# Fitting an antibody to the acidic helices of a MarR regulator

An acidic protein surface poses an awkward chemical problem. Its carboxylates are comfortable in water, so a binder that covers them must offer charges or hydrogen bonds in return, while also fitting the few greasy side chains nearby. Here that surface belongs to a DNA-binding MarR family transcriptional regulator from Actinomycetes, and the binder is an antibody Fv.

Target sequence: MSTVGSVRNLMTELTSDEIRLWRAWTSASEVSRRRIADDVGAATGLSASDFGVLSRLVHLGEGTLRQNELAASMDWHRSRLSHQLSRMEQRGQVSRSSAGGGMVVTITDAGRAAIDAARPVHAEAVRKHLSGLVPEGQFDAFVDALERIAEGA

Starting Fv: VH: QVQLVQSGSEVKKPGASVKVSCKASGYNFINWVISWVRQAPGQGLEWMGWIRFIGGVAKYGNNLQGRVTVTTDTSTATAYMEVRSLTSDDTAVYYCARNNLLLYPFGFAVWGQGTLVTVSS VL: DVVMTQSPLSLPVTLGQPASISCRSSQSLRYTSSYSALNWFQQRPGQSPRRLIYKATRRSSGVPDRFSGSGSGTTFTLKISRVEAEDVGIYYCMQSLQLPFTFGQGTKVEIK

Predicted complex (target, then binder):
Amino acid sequence: MSTVGSVRNLMTELTSDEIRLWRAWTSASEVSRRRIADDVGAATGLSASDFGVLSRLVHLGEGTLRQNELAASMDWHRSRLSHQLSRMEQRGQVSRSSAGGGMVVTITDAGRAAIDAARPVHAEAVRKHLSGLVPEGQFDAFVDALERIAEGA
Amino acid sequence: QVQLVQSGSEVKKPGASVKVSCKASGYNFINWVISWVRQAPGQGLEWMGWIRFIGGVAKYGNNLQGRVTVTTDTSTATAYMEVRSLTSDDTAVYYCARNNLLLYPFGFAVWGQGTLVTVSS
Amino acid sequence: DVVMTQSPLSLPVTLGQPASISCRSSQSLRYTSSYSALNWFQQRPGQSPRRLIYKATRRSSGVPDRFSGSGSGTTFTLKISRVEAEDVGIYYCMQSLQLPFTFGQGTKVEIK
């Protein structure tokens, strides 16, 4: 029986407050994203992937992004995005063309109509499953903490 | 760790061009906006413009607009600033600095080490 | 353009004593009811700028607690509660509410 093992474990383990933070963060982020995606899918038929592609094209690309930039923004492998885009092209939501040595993805009028119709559903889902659950007096502090975490790398 | 690493110092003659690079290392750089800030010897800081990695959208701030072009290469996570038709008034240290697109209007937490450009006849 | 005005431009200080730098903007920098888009940077001799304060009052990670920012709207202050030798350098305020981003003229802090 060694007393040294107890000291060594304390030096390499999370504290109880750190465990509480890590569990809360992991659960909240996973559950909120899933619930938002489920609400949007049920009301609009758009998958989280469909919504992710269309919203990036509109918001970040002003209607158009290079395919490799879109994949990077989603943290996806090129082939996963290519399959997704093929399905969305088949539904007439995006189109692809060659330009400047690579593929360019452009949102169609149908894609814009789909994302525009989904936006209020998404906004309500975010309020229901995320922002509306943050205590009123703590909202700015909570957002500030998340921004510090995102920036601190 | 998140870093911005700039190309080395340059000595140029009037009328030449210079292209300074700023290589980003860090998770999720595609959401970054790279600002360019210059500092002439003994002078303050001047914001020159910025460029967004995703989409390559640039905005410019000072009256160098006709001579300055900012670009990105997403495949190498590198931003560039080119200043054409250099004069001695362009002698300065040129910095890149990062905003996170999702954290507007705040940023500039990460700066490159600076690139001295000396323009002399 | 939003004009940022710092005072003083030169600030000789005594080690261990407090120091204060003012920054005024030509228009309001309020971003939310709680925050203004005002940043403070330190530039030590021969180094890149380092962000000390953002949102007028928030210390960046790794910045000692002797640095504090205050103010909102158009008037802002950076305070150093007890000056240390490593605090020598030039301090800049910068607004990040609208393009073009603009800096104050700088305040040179040096030991008497």

All structures and outcomes here are computed, with each substitution's effect inferred from a modelled interface rather than measured. Numbering is sequential along each chain. H: and L: mark the antibody's heavy and light chains, and unprefixed residues belong to the target.

Initially, the heavy chain meets L60, L65, E69 and A72, while the light chain supplies salt bridges along an acidic helix carrying D144, E147 and E151. Each candidate is compared with the parent, the best design so far.

## 1. H:I54W + L:Y35H

This pair is predicted to be harmful. In CDR-H2, isoleucine rests against L60 and L65, whereas tryptophan lies against E69 and A72. The CDR-L1 histidine loses tyrosine's packing on D140. The antibody shifts, breaking the H:G55 hydrogen bond to E69 and the L:K55 salt bridge to D144. Either substitution could be responsible.

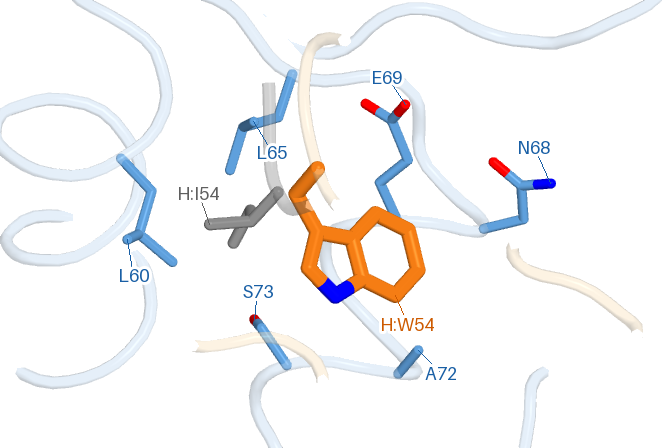
H:I54W near L60, L65, E69 and A72, with the old side chain gray, the new one orange and target residues blue. These views use one predicted model apiece and draw its polar contacts as dashes; some don't hold up in repeat predictions, and the text doesn't count them.

## 2. H:L103F

Predicted binding is improved, and this candidate becomes the parent. The contacts don't readily explain why: the CDR-H3 leucine packs against E147 and E151, while phenylalanine finds no consistent partner. Elsewhere, H:Y27 gains a hydrogen bond to D75, and L:R58 stops packing on D144.

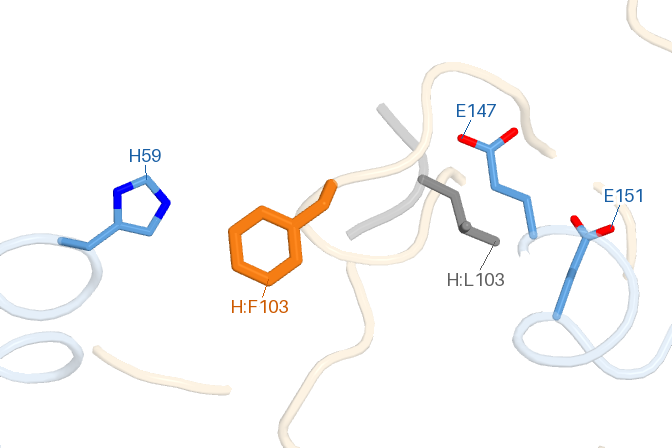
H:L103F with H59, E147 and E151.

## 3. H:P105V

Valine here is predicted to destabilize the complex. Proline only grazes E147, and valine makes no lasting contact, yet the L:R51 salt bridge to E151 disappears. Proline's ring restricts the backbone, so it may be holding CDR-H3 in a useful shape.

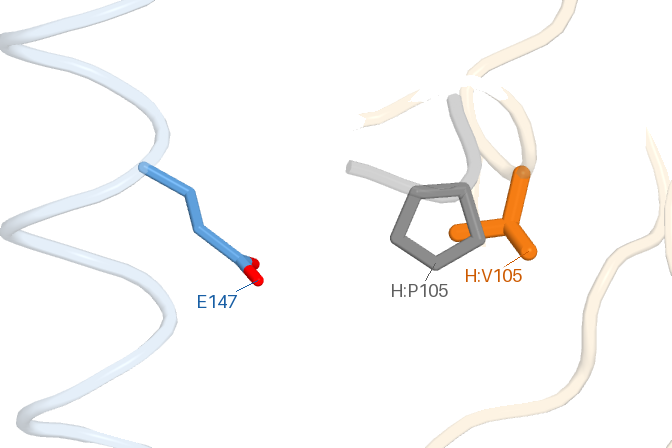
H:P105V with E147.

## 4. H:F53Y + H:F103Y

Predicted binding is sharply reduced. Each ring gains a hydroxyl without gaining a partner: H:Y53 still only brushes E69, and H:Y103 has no persistent contact. Meanwhile, E69 loses its packing with H:I30 and its hydrogen bonds to H:G55 and H:T74. The added hydroxyls may disturb the loops, though their effects cannot be separated.

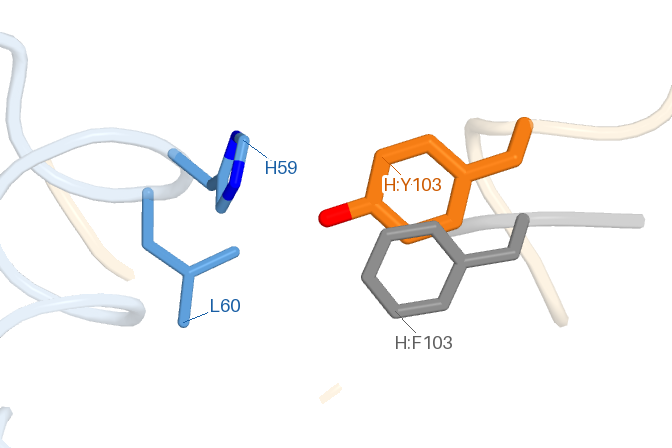
H:F103Y with H59 and L60.

## 5. H:I30M + H:L102Y

Together these are predicted to be helpful, and both pass into the new parent. In CDR-H1, methionine covers E69, A72 and S73 as isoleucine does, and the CDR-H3 tyrosine, like leucine, just skims L60.

The difference appears nearby. H:N28 now hydrogen-bonds to the backbone of A72, and H:N31 to the backbone and side chain of S73, although the H:Y27 bond to D75 and H:T74 bond to E69 go. CDR-H1 seems better seated, but neither substitution can take sole credit.

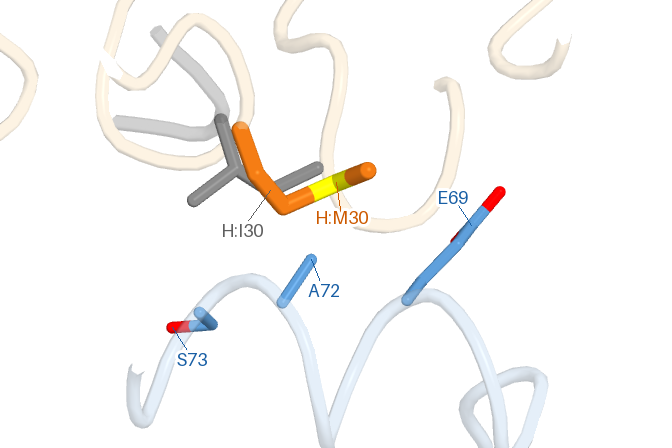
H:I30M with E69, A72 and S73.

## 6. H:M30K + L:R58H

The pair is predicted to be very harmful. Lysine keeps only methionine's contact with A72, and the H:N28 and H:N31 hydrogen bonds vanish. In CDR-L2, histidine replaces arginine's salt bridge to D144 with a hydrogen bond, as expected of a mostly neutral side chain. A new salt bridge from H:R98 to E151 evidently cannot compensate.

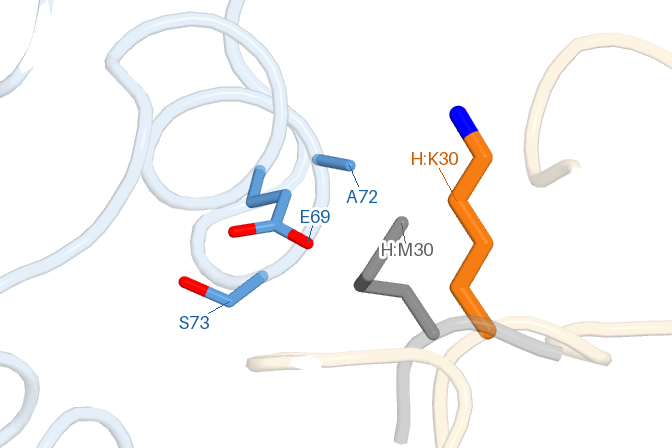
H:M30K with E69, A72 and S73.

## 7. H:N28Q + H:F106R

These substitutions are predicted to destabilize the complex. Arginine looks well matched, turning phenylalanine's packing on E147 and E151 into salt bridges with both and with D144. But the longer glutamine loses asparagine's bond to A72 and merely grazes D75, while H:M30 and H:N31 lose contacts with S73. The CDR-H1 losses may outweigh the charge pairing.

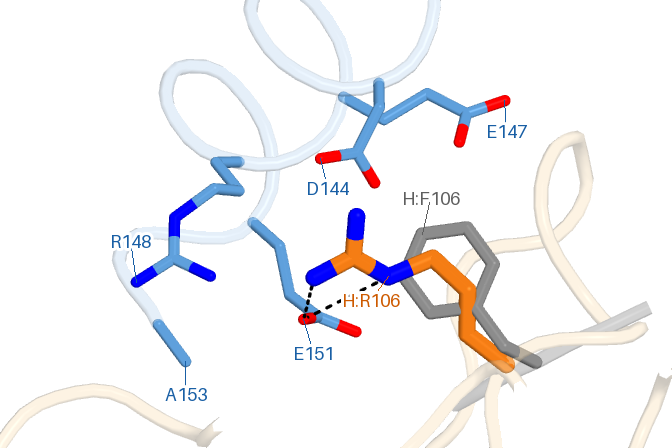
H:F106R with D144, E147 and E151.

## 8. H:G55L

Predicted binding is greatly reduced. Leucine keeps glycine's backbone hydrogen bond to E69 and adds packing on G61 and L65. However, H:R52 stops packing on L60, and H:M30 and H:N31 lose contacts with S73. Making room for a side chain may displace the neighbors.

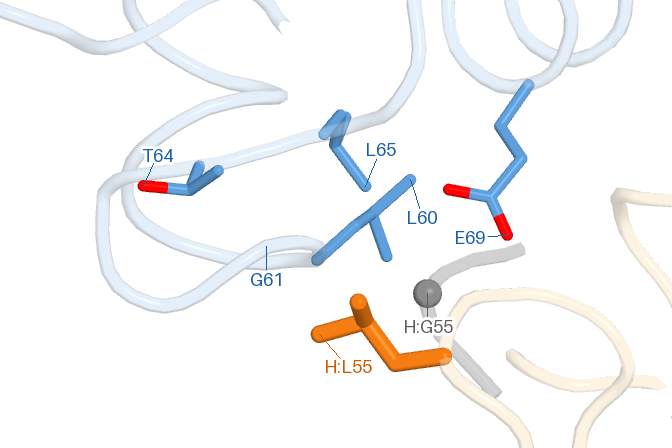
H:G55L with L60, G61, L65 and E69.

## 9. H:F106N

This substitution is predicted to be harmless, ranking about level with the parent, which is retained. Packing against E147 and E151 gives way to a hydrogen bond with E147. At this CDR-H3 position, a small amide apparently serves about as well as an aromatic ring.

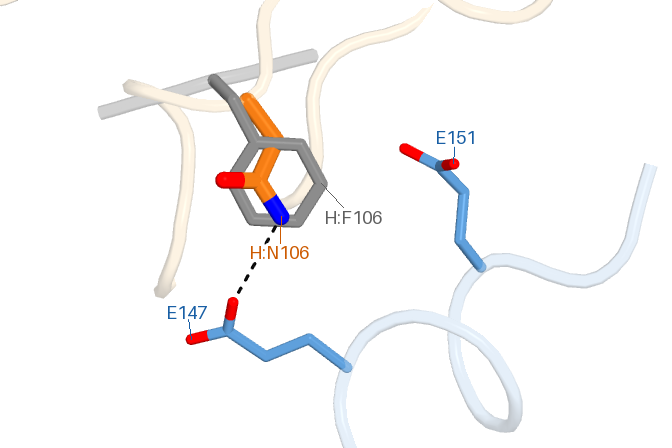
H:F106N with E147 and E151.

## 10. H:R52H

Histidine is predicted to destabilize the complex severely. The CDR-H2 arginine both lies against L60 and hydrogen-bonds to its backbone, and the shorter histidine scarcely reaches it. H:I54 picks up S73, but CDR-H1 loses its bonds to the A72 and S73 backbone. Arginine's reach probably helps position both loops.

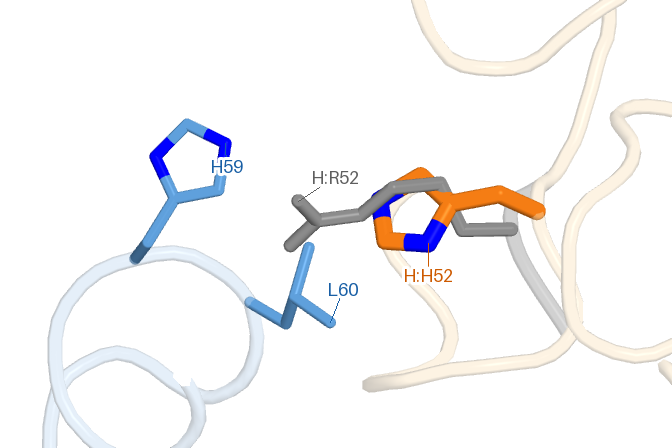
H:R52H with H59 and L60.

## 11. H:N28K + H:W32Y

Predicted binding is much reduced by this CDR-H1 pair. Lysine trades the hydrogen bond to A72 for a salt bridge with D75, and the smaller tyrosine loses tryptophan's packing on E151. H:N31 also loses its bonds to S73. Again, a new charge pair fails to rescue a candidate with fewer backbone hydrogen bonds.

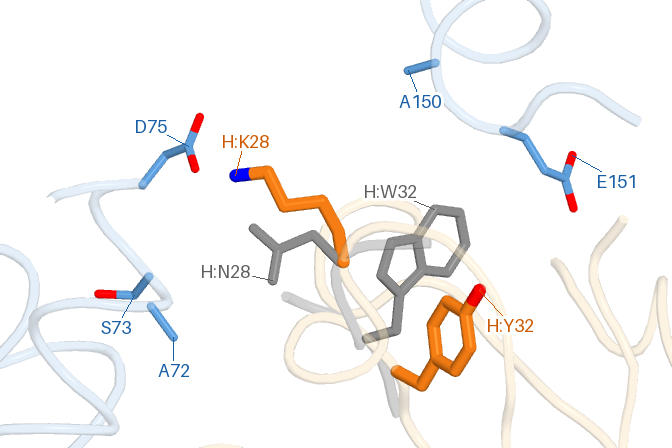
H:N28K + H:W32Y with A72, S73, D75 and E151.

## 12. H:F53L

Leucine here is predicted to be very harmful. Only a glancing contact with E69 is lost directly, but the H:N28 and H:N31 hydrogen bonds go too. Since tyrosine also appears in a much poorer candidate, phenylalanine's exact shape may support the surrounding loops.

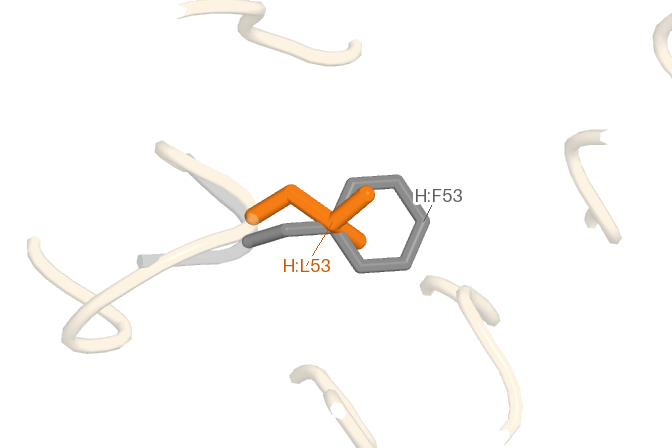
H:F53L, with no target residue close enough to draw.

## 13. H:L101F

This CDR-H3 substitution is predicted to destabilize the complex strongly. Both side chains pack on L60, but with phenylalanine, H:I54 gains contact with S73 while CDR-H1 loses its bonds to the A72 and S73 backbone. The larger ring may nudge the heavy chain out of register.

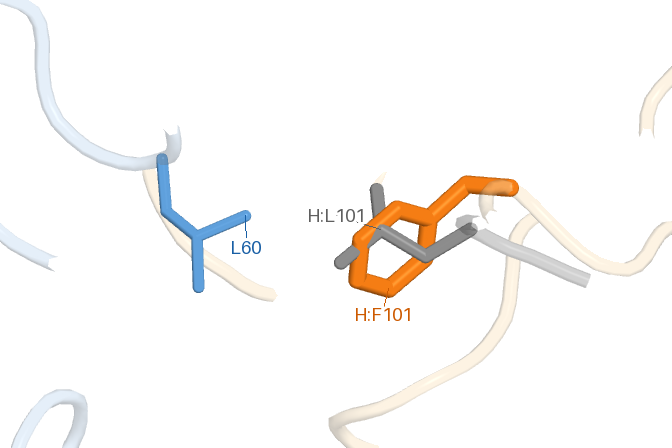
H:L101F with L60.

## 14. H:M30L

Predicted binding is steeply reduced. Like lysine, leucine touches A72 but loses E69 and S73, and the flanking asparagines lose their hydrogen bonds. This isolates a preference for methionine over leucine, perhaps because its flexible, uncharged chain can lie across the helix.

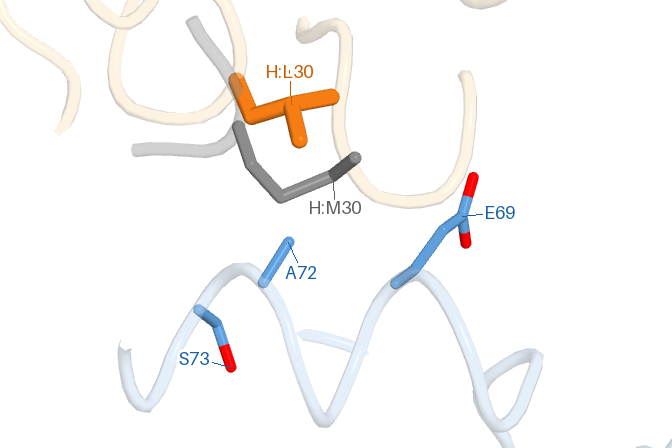
H:M30L with E69, A72 and S73.

## 15. H:I54M

Methionine here is predicted to be very harmful. It keeps isoleucine's packing on L60 and L65 and also reaches R56, L70 and S73, so the contacts don't explain the result. Together with the tryptophan candidate, it hints that a compact, branched side chain fits best.

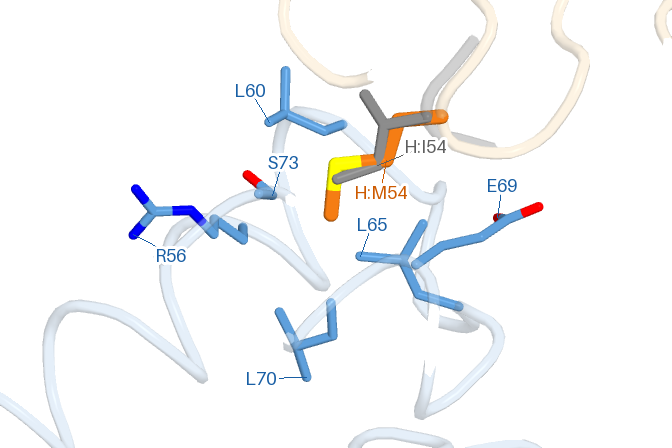
H:I54M with R56, L60, L65, L70 and S73.

## The best design

Candidate 5 is the overall best, carrying H:I30M + H:L102Y + H:L103F. Its predicted binding is greatly improved over the start, and its modelled interface is confident. In this model, H:F103 does pack against E147 and A150.

Final Fv: VH: QVQLVQSGSEVKKPGASVKVSCKASGYNFMNWVISWVRQAPGQGLEWMGWIRFIGGVAKYGNNLQGRVTVTTDTSTATAYMEVRSLTSDDTAVYYCARNNLYFYPFGFAVWGQGTLVTVSS VL: DVVMTQSPLSLPVTLGQPASISCRSSQSLRYTSSYSALNWFQQRPGQSPRRLIYKATRRSSGVPDRFSGSGSGTTFTLKISRVEAEDVGIYYCMQSLQLPFTFGQGTKVEIK

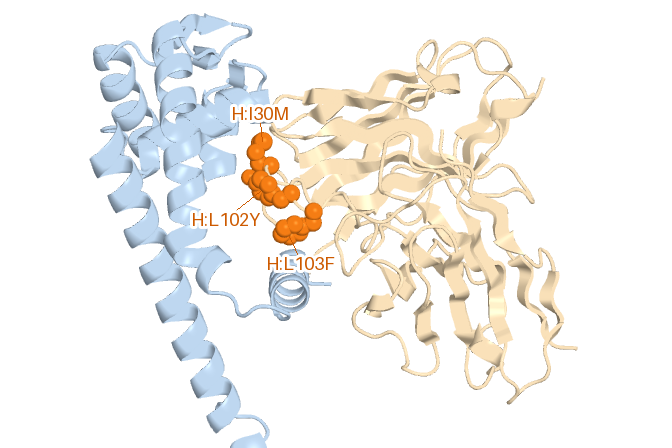
The final complex, with the target pale blue, the binder pale orange and side chains that differ from the start as orange spheres.

## What this target wants

Around E69, A72 and S73, the predictions favor methionine at H:30 flanked by short hydrogen-bonding amides, H:N28 and H:N31. Around L60 and L65, they favor the long H:R52, compact hydrophobic H:I54 and H:L101, and glycine at H:55. H:F53 and H:P105 appear to matter for loop shape despite little direct contact.

Along the acidic helix, the best model pairs L:R51, L:K55 and L:R58 with D144, E147 and E151, while CDR-L1 serines hydrogen-bond to D140. H:W32 and H:F103 add aromatic packing, and H:106 accepts phenylalanine or asparagine.

The predictions argue against added bulk near L60 and L65, and against gaining salt bridges or packing at the cost of the CDR-H1 hydrogen bonds to A72 and S73.